User: The target is a recombinase from Eubacteriales, possibly just one domain of it.

Target sequence: MSESIKAWAYSRIDAPEDSHGSLKHQDQQLCEYAEKMGFEVVGHSQDLAAAYSLDRPGLKALTDAVMEGKINSLLVMDSFRISLDLKKTAAYGAFLQSFGVRTYSPDQGMLAELSTLEETMKTGNNIQQTSE

Starting binder: DDRVAVVVTIRYNSDPNKPGKLTRYRFTFDRKTGKLTRELLGSEDIPNVSANSFEFVAEYEEV

Here is the predicted structure of the unmutated complex.
Amino acid sequence: MSESIKAWAYSRIDAPEDSHGSLKHQDQQLCEYAEKMGFEVVGHSQDLAAAYSLDRPGLKALTDAVMEGKINSLLVMDSFRISLDLKKTAAYGAFLQSFGVRTYSPDQGMLAELSTLEETMKTGNNIQQTSE
Amino acid sequence: DDRVAVVVTIRYNSDPNKPGKLTRYRFTFDRKTGKLTRELLGSEDIPNVSANSFEFVAEYEEV
Repeated sequence: MSESIKAWAYSRIDAPEDSHGSLKHQDQQLCEYAEKMGFEVVGHSQDLAAAYSLDRPGLKALTDAVMEGKINSLLVMDSFRISLDLKKTAAYGAFLQSFGVRTYSPDQGMLAELSTLEETMKTGNNIQQTSE
Repeated sequence: DDRVAVVVTIRYNSDPNKPGKLTRYRFTFDRKTGKLTRELLGSEDIPNVSANSFEFVAEYEEV
């Protein structure tokens, strides 16, 4: 028997809920996806915070759950819920992957350890490239 | 080269009456193989500097 999928639902907006779909709406979509897929949602957290910093309480709660071994799945609407800074998203993705946490979104299914070092490599190559 | 490395520092103190935590990992991704490796660099208690603080810092290395 495969191990059960224990999921954390994480939502983030950078403005009050009225303009981008509420935190409640995101969380509802994530829970509906989890029910469809047979995932057990064991925790939720949310942030009203800018996208570029990872220093926020909802993300802290998620990080604690990962490090404590409570979850093996993260549900987000897309990778930009983690950060708009691709390097930070990739680093967080590597952290998740190394603890066996897979990331999913309702529209895309499994986000391939997404926001991974692969995406950082595309951006980093542009930054580290120099004229010869 | 074909590798990307990032050092991640996770620092937090959720209780002003308890030590904070600082944990550091190095993640290395090899573009040719798609392999990700994790190396624990250290984990330690830190002084109680600020209640409810949290940091996740990523510092990319040239490999």

Model: Every structure and binding outcome here comes from a prediction model, not from measurement.

User: What's the binding verdict on I10→V in the binder?

Model: Unfavorable: predicted binding is much weaker. I10, on the binder's first strand, rests against target M67 and F95. Valine is one carbon shorter, and the model cannot place the variant reliably, which suggests this greasy patch needs isoleucine's full reach.

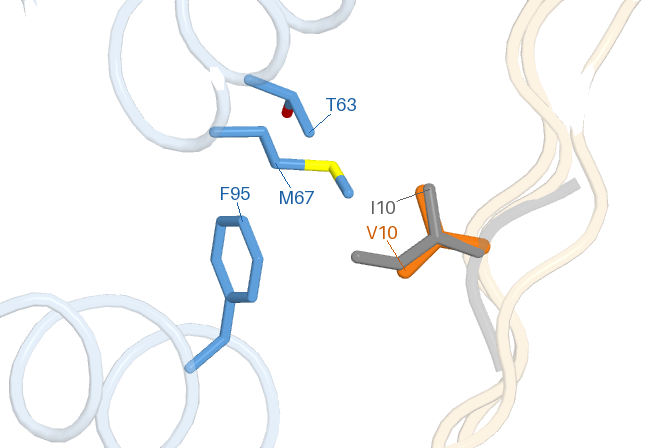
Binder I10→V near target T63, M67 and F95, with the old side chain gray, the new one orange and target residues blue. These views use one predicted model apiece and draw its polar contacts as dashes; a bond that most other predictions lack is treated as absent in the text.

User: Does R38→Q improve binding?

Model: No, it is a large predicted regression. From strand 3, binder R38 lies against target S98 and F99 and hydrogen-bonds to the backbone and side chain of S98. The variant has no dependable pose, perhaps because glutamine is too short to both pack and reach that backbone.

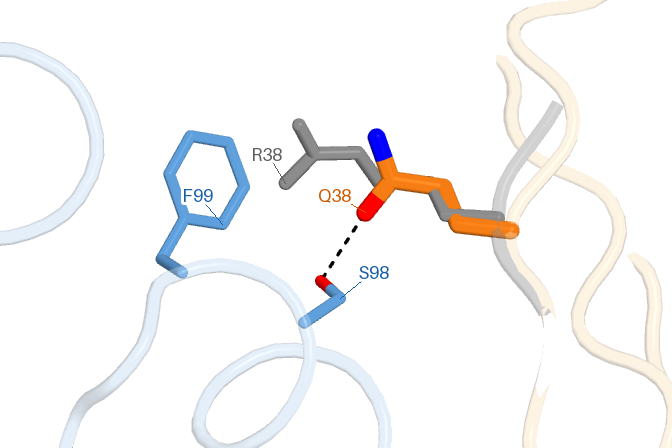
Binder R38→Q beside target S98 and F99.

User: Is F54→L tolerated without loss of affinity?

Model: No, predicted affinity falls sharply. The binder's loop residue F54 touches target L54, D55, K60 and T63. With leucine the docking becomes uncertain, so this design may depend on the ring's broad surface.

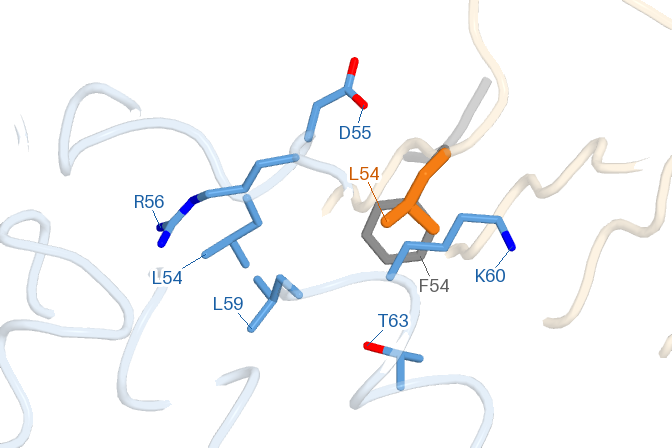
Binder F54→L, overlaid on the earlier pose, near target L54, D55, K60 and T63.

User: What's the verdict on Y12→D + F27→W + R38→S?

Model: Unfavorable: computed binding is far weaker, with no trustworthy pose. Binder Y12 leans on target K60, F27 on A94, F95 and S98, and R38 bonds to S98. Tryptophan could crowd the helix and serine could fall short of it, but no single mutation can be blamed.

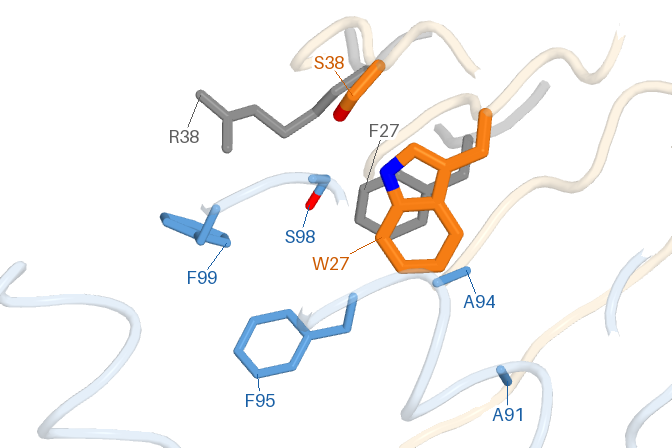
Binder F27→W + R38→S near target A94, F95, S98 and F99.

User: Is F27→K an improvement?

Model: No, the model predicts a major regression and finds no convincing complex. F27, on the binder's second strand, covers target A94, F95 and S98. Lysine probably brings a charge onto a largely nonpolar surface with nothing to compensate it.

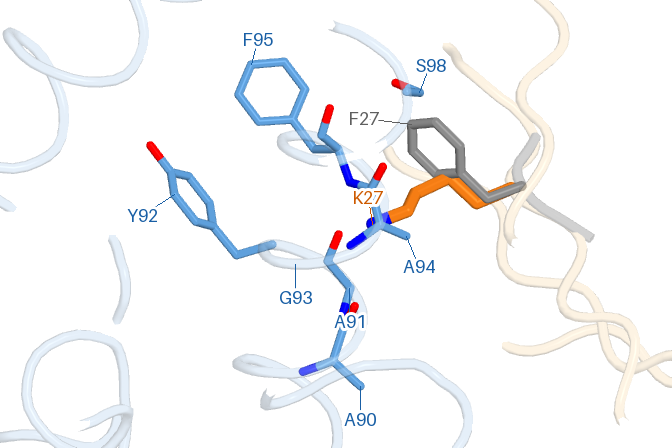
Binder F27→K, overlaid on the earlier pose, near target A94, F95 and S98.

User: Is I10→T tolerated?

Model: No, much of the predicted affinity is lost, and the binder's placement is uncertain. Threonine keeps isoleucine's branching but is shorter and polar. As with valine, the likely problem is too little hydrocarbon against target M67 and F95.

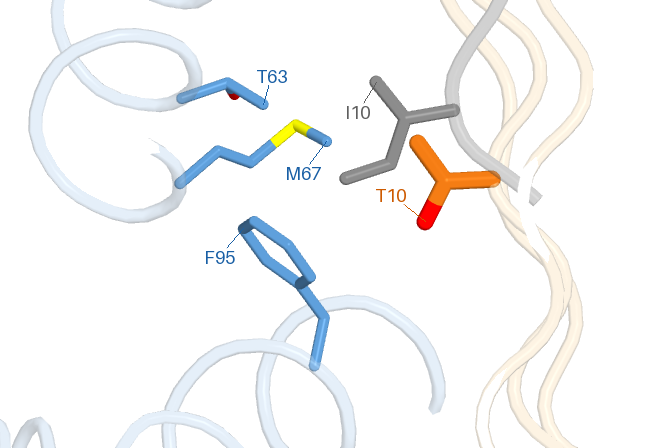
Binder I10→T beside target T63, M67 and F95.

User: What's the verdict on F56→Y?

Model: Unfavorable: modelled binding is much weaker. Binder F56, on strand 4, nestles among target L54, A91, Y92 and F95. Adding just a hydroxyl leaves no reliable pose, suggesting that this pocket lacks either room or a partner for a polar tip.

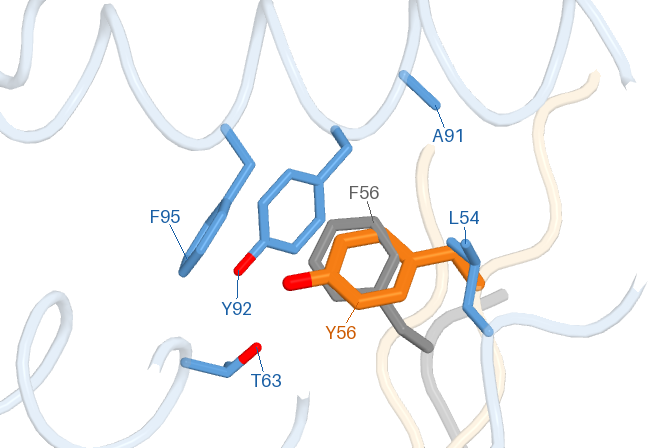
Binder F56→Y among target L54, A91, Y92 and F95.

User: Does F54→Y improve binding?

Model: No, it is a steep predicted regression, without a settled pose. Tyrosine retains the ring that meets target L54, D55, K60 and T63, so aromatic character is not enough. Its hydroxyl may be hard to accommodate.

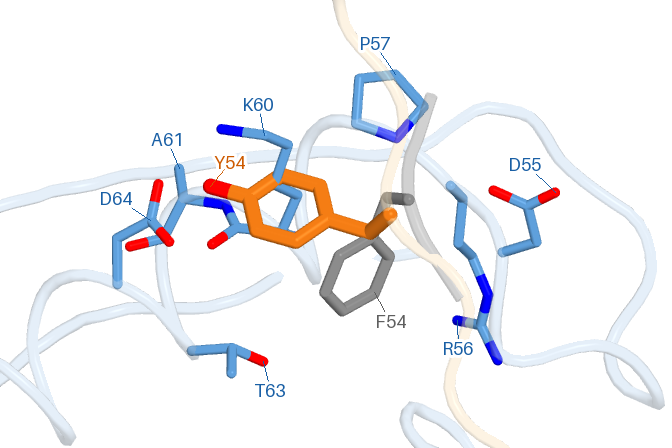
Binder F54→Y, overlaid on the earlier pose, near target D55, K60 and T63.

User: Does affinity survive R31→W + R38→Q + Y60→M?

Model: No, predicted affinity drops heavily and the docking is unresolved. The binder's loop residue R31 touches target M121 and hydrogen-bonds to N125. Binder Y60, on strand 4, bonds to the backbone of target K87 and A91 and rests on K87, L117 and T120. Methionine lacks its hydroxyl, but R38→Q is already damaging alone, so the other mutations' effects are unknown.

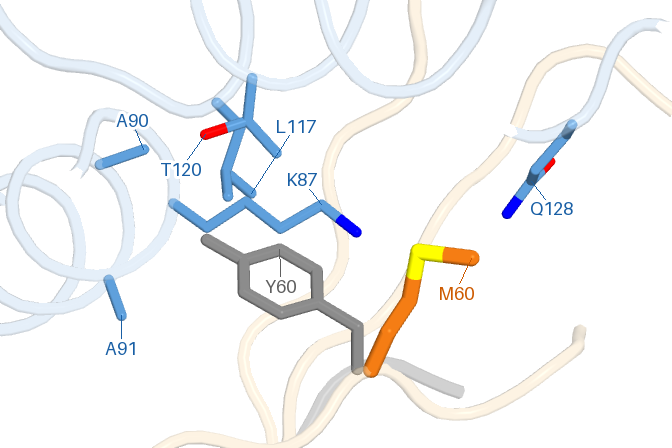
Binder Y60→M, overlaid on the earlier pose, near target K87, A91, L117 and T120.

User: What's the verdict on N13→K?

Model: Favorable: predicted binding is stronger, and this replaces the starting design as the current lead. The binder's loop residue N13 has no steady target contact, whereas K13 makes a backbone hydrogen bond with target K60. Binder F54 also gains target L59, although binder E55 comes near the like-charged target D55. The benefit may come from a shift in the loop rather than from lysine's charge.

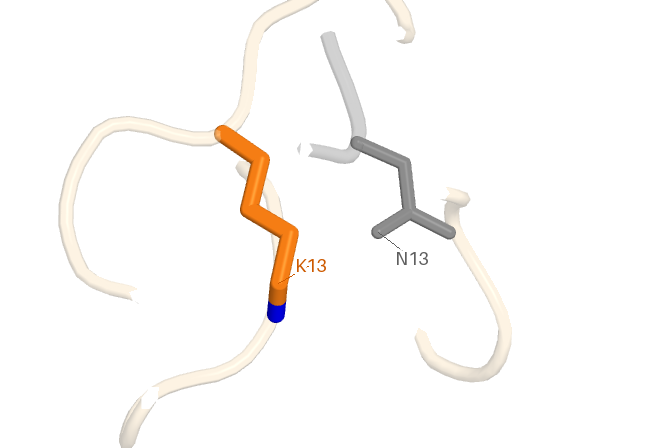
Binder N13→K, with no target residue close enough to draw.

User: Does L36→A improve on that?

Model: No, it is a large computed regression, so the current lead stays. Binder L36, on strand 3, spans target A94, Q97 and S98. Alanine probably leaves a gap against that helix, and the model no longer docks the binder with confidence.

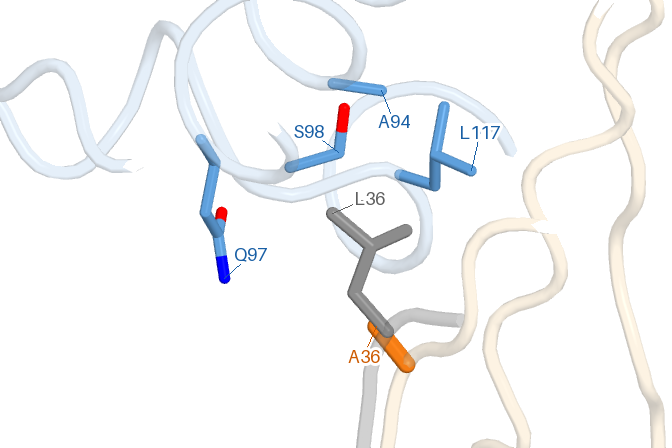
Binder L36→A, overlaid on the earlier pose, near target A94, Q97 and S98.

User: Is Y12→R tolerated?

Model: Yes, and predicted affinity even improves, so it joins the current lead. By now binder Y12, on strand 1, rests on target M67. Arginine keeps that contact and adds a salt bridge to target D64, while binder R38 regains a hydrogen bond to target S98. A long stem with a positive tip plausibly suits a methionine next to an acid.

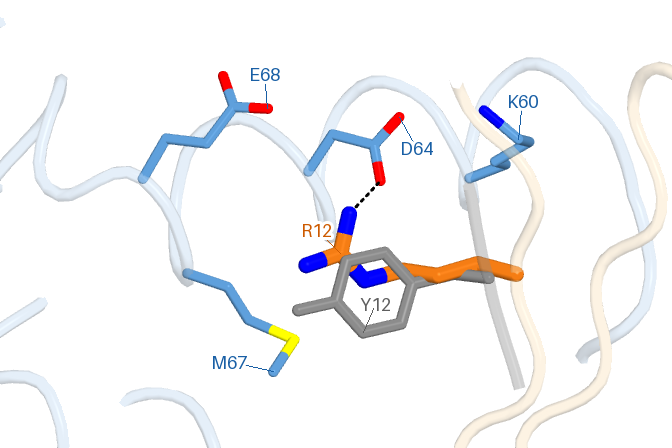
Binder Y12→R near target K60, D64, M67 and E68.

User: What's the verdict on D1→S?

Model: Favorable: modelled binding is stronger, and the mutation is carried forward. Neither residue at the binder's N-terminus touches the target consistently, so the contacts do not explain the gain.

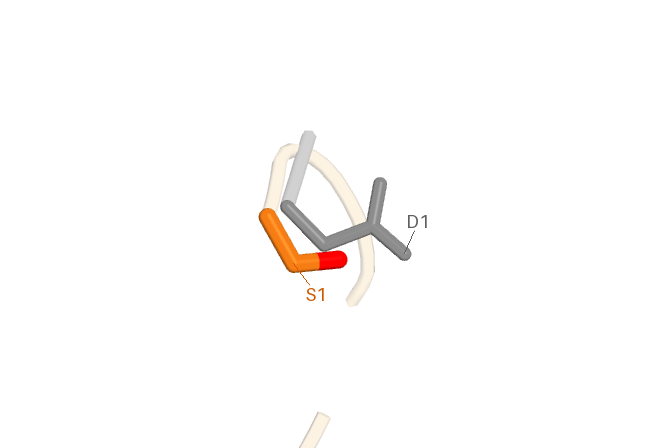
Binder D1→S, with no target residue near enough to show.

User: Is V4→I an improvement?

Model: No, predicted binding is about the same, and the current lead keeps valine. On strand 1, binder V4 touches target L117 and M121, while isoleucine touches only M121. The extra carbon apparently adds no useful packing.

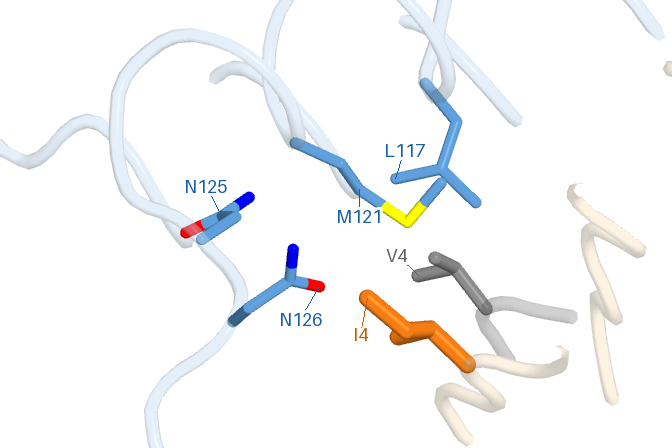
Binder V4→I near target L117 and M121.

User: Is V4→L + F27→L + F54→L tolerated?

Model: Yes, predicted affinity improves, and all three enter the current lead. Binder L4 trades target L117 for E118 and keeps M121. Binder L27 still covers target A94 and F95 but leaves S98. Binder L54 retains target L59, K60 and T63, and meets D55 through a backbone hydrogen bond instead of packing.

Elsewhere, binder F29 gains target L114, binder A51 makes a backbone hydrogen bond with target K60, and binder S53 bonds to target D55. Binder E55 moves away from that acid, while hydrogen bonds from binder S14 to target D64 and binder R38 to the side chain of target S98 disappear.

No one mutation earns the credit. F54→L alone is very unfavorable in the starting design, so its effect seems to depend on the surrounding sequence.

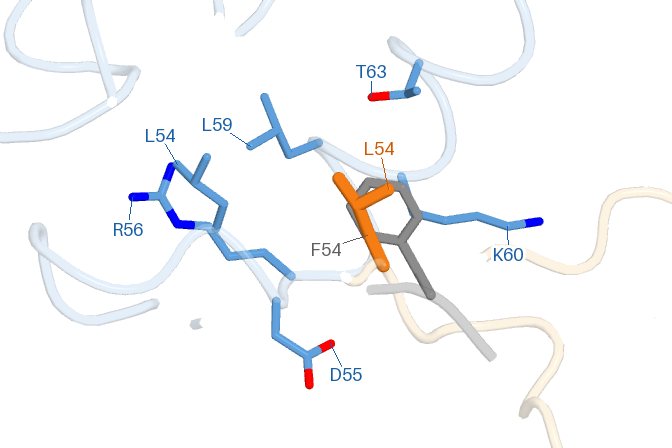
Binder F54→L near target L54, D55, L59, K60 and T63.

User: What's the verdict on A51→E?

Model: Indifferent: predicted binding shows no real change, so alanine stays. Both residues at this binder loop position make the same backbone hydrogen bond with target K60. Glutamate forms no salt bridge with that lysine, which may be why it adds nothing.

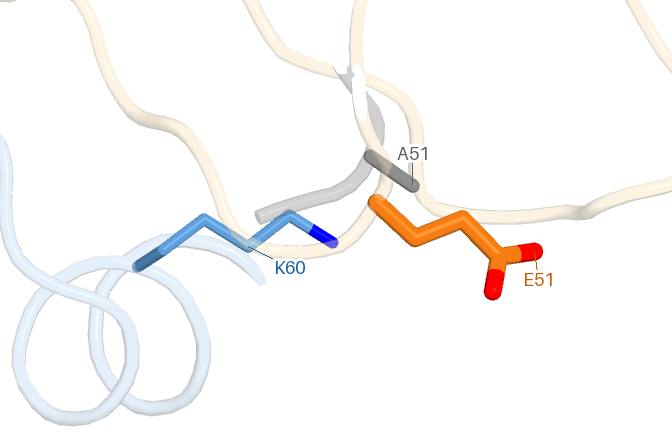
Binder A51→E beside target K60.

User: Which design is best overall, and what does this target want?

Model: The best carries D1→S + V4→L + Y12→R + N13→K + F27→L + F54→L. It has a confidently modelled interface and is predicted to bind far better than the start.

Final binder: SDRLAVVVTIRRKSDPNKPGKLTRYRLTFDRKTGKLTRELLGSEDIPNVSANSLEFVAEYEEV

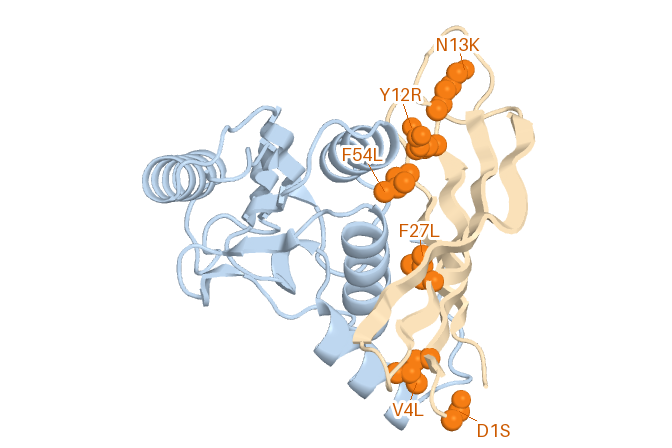
The final complex, with the target pale blue, the binder pale orange and side chains that differ from the start as orange spheres.

The predictions favor a closely fitted hydrophobic face: binder I10 against target M67 and F95, binder F56 among target L54, A91, Y92 and F95, and binder L36 along target A94, Q97 and S98. Binder positions 27 and 54 suit nonpolar side chains, with leucine succeeding only in a combined step. Position 4 accepts several aliphatic residues against target M121.

Around that face, they favor arginine at binder 12 for target D64, arginine at 38 for target S98 and F99, and loop backbone bonds to target K60 and D55. Lysine at binder 13 and serine at 1 also help, for less clear reasons. Binder Y60 bonds to the backbone of target K87 and A91, though no step tests it alone.

The predictions argue against shortening binder I10, L36 or R38, putting lysine at 27, or adding a hydroxyl to the ring at 54 or 56.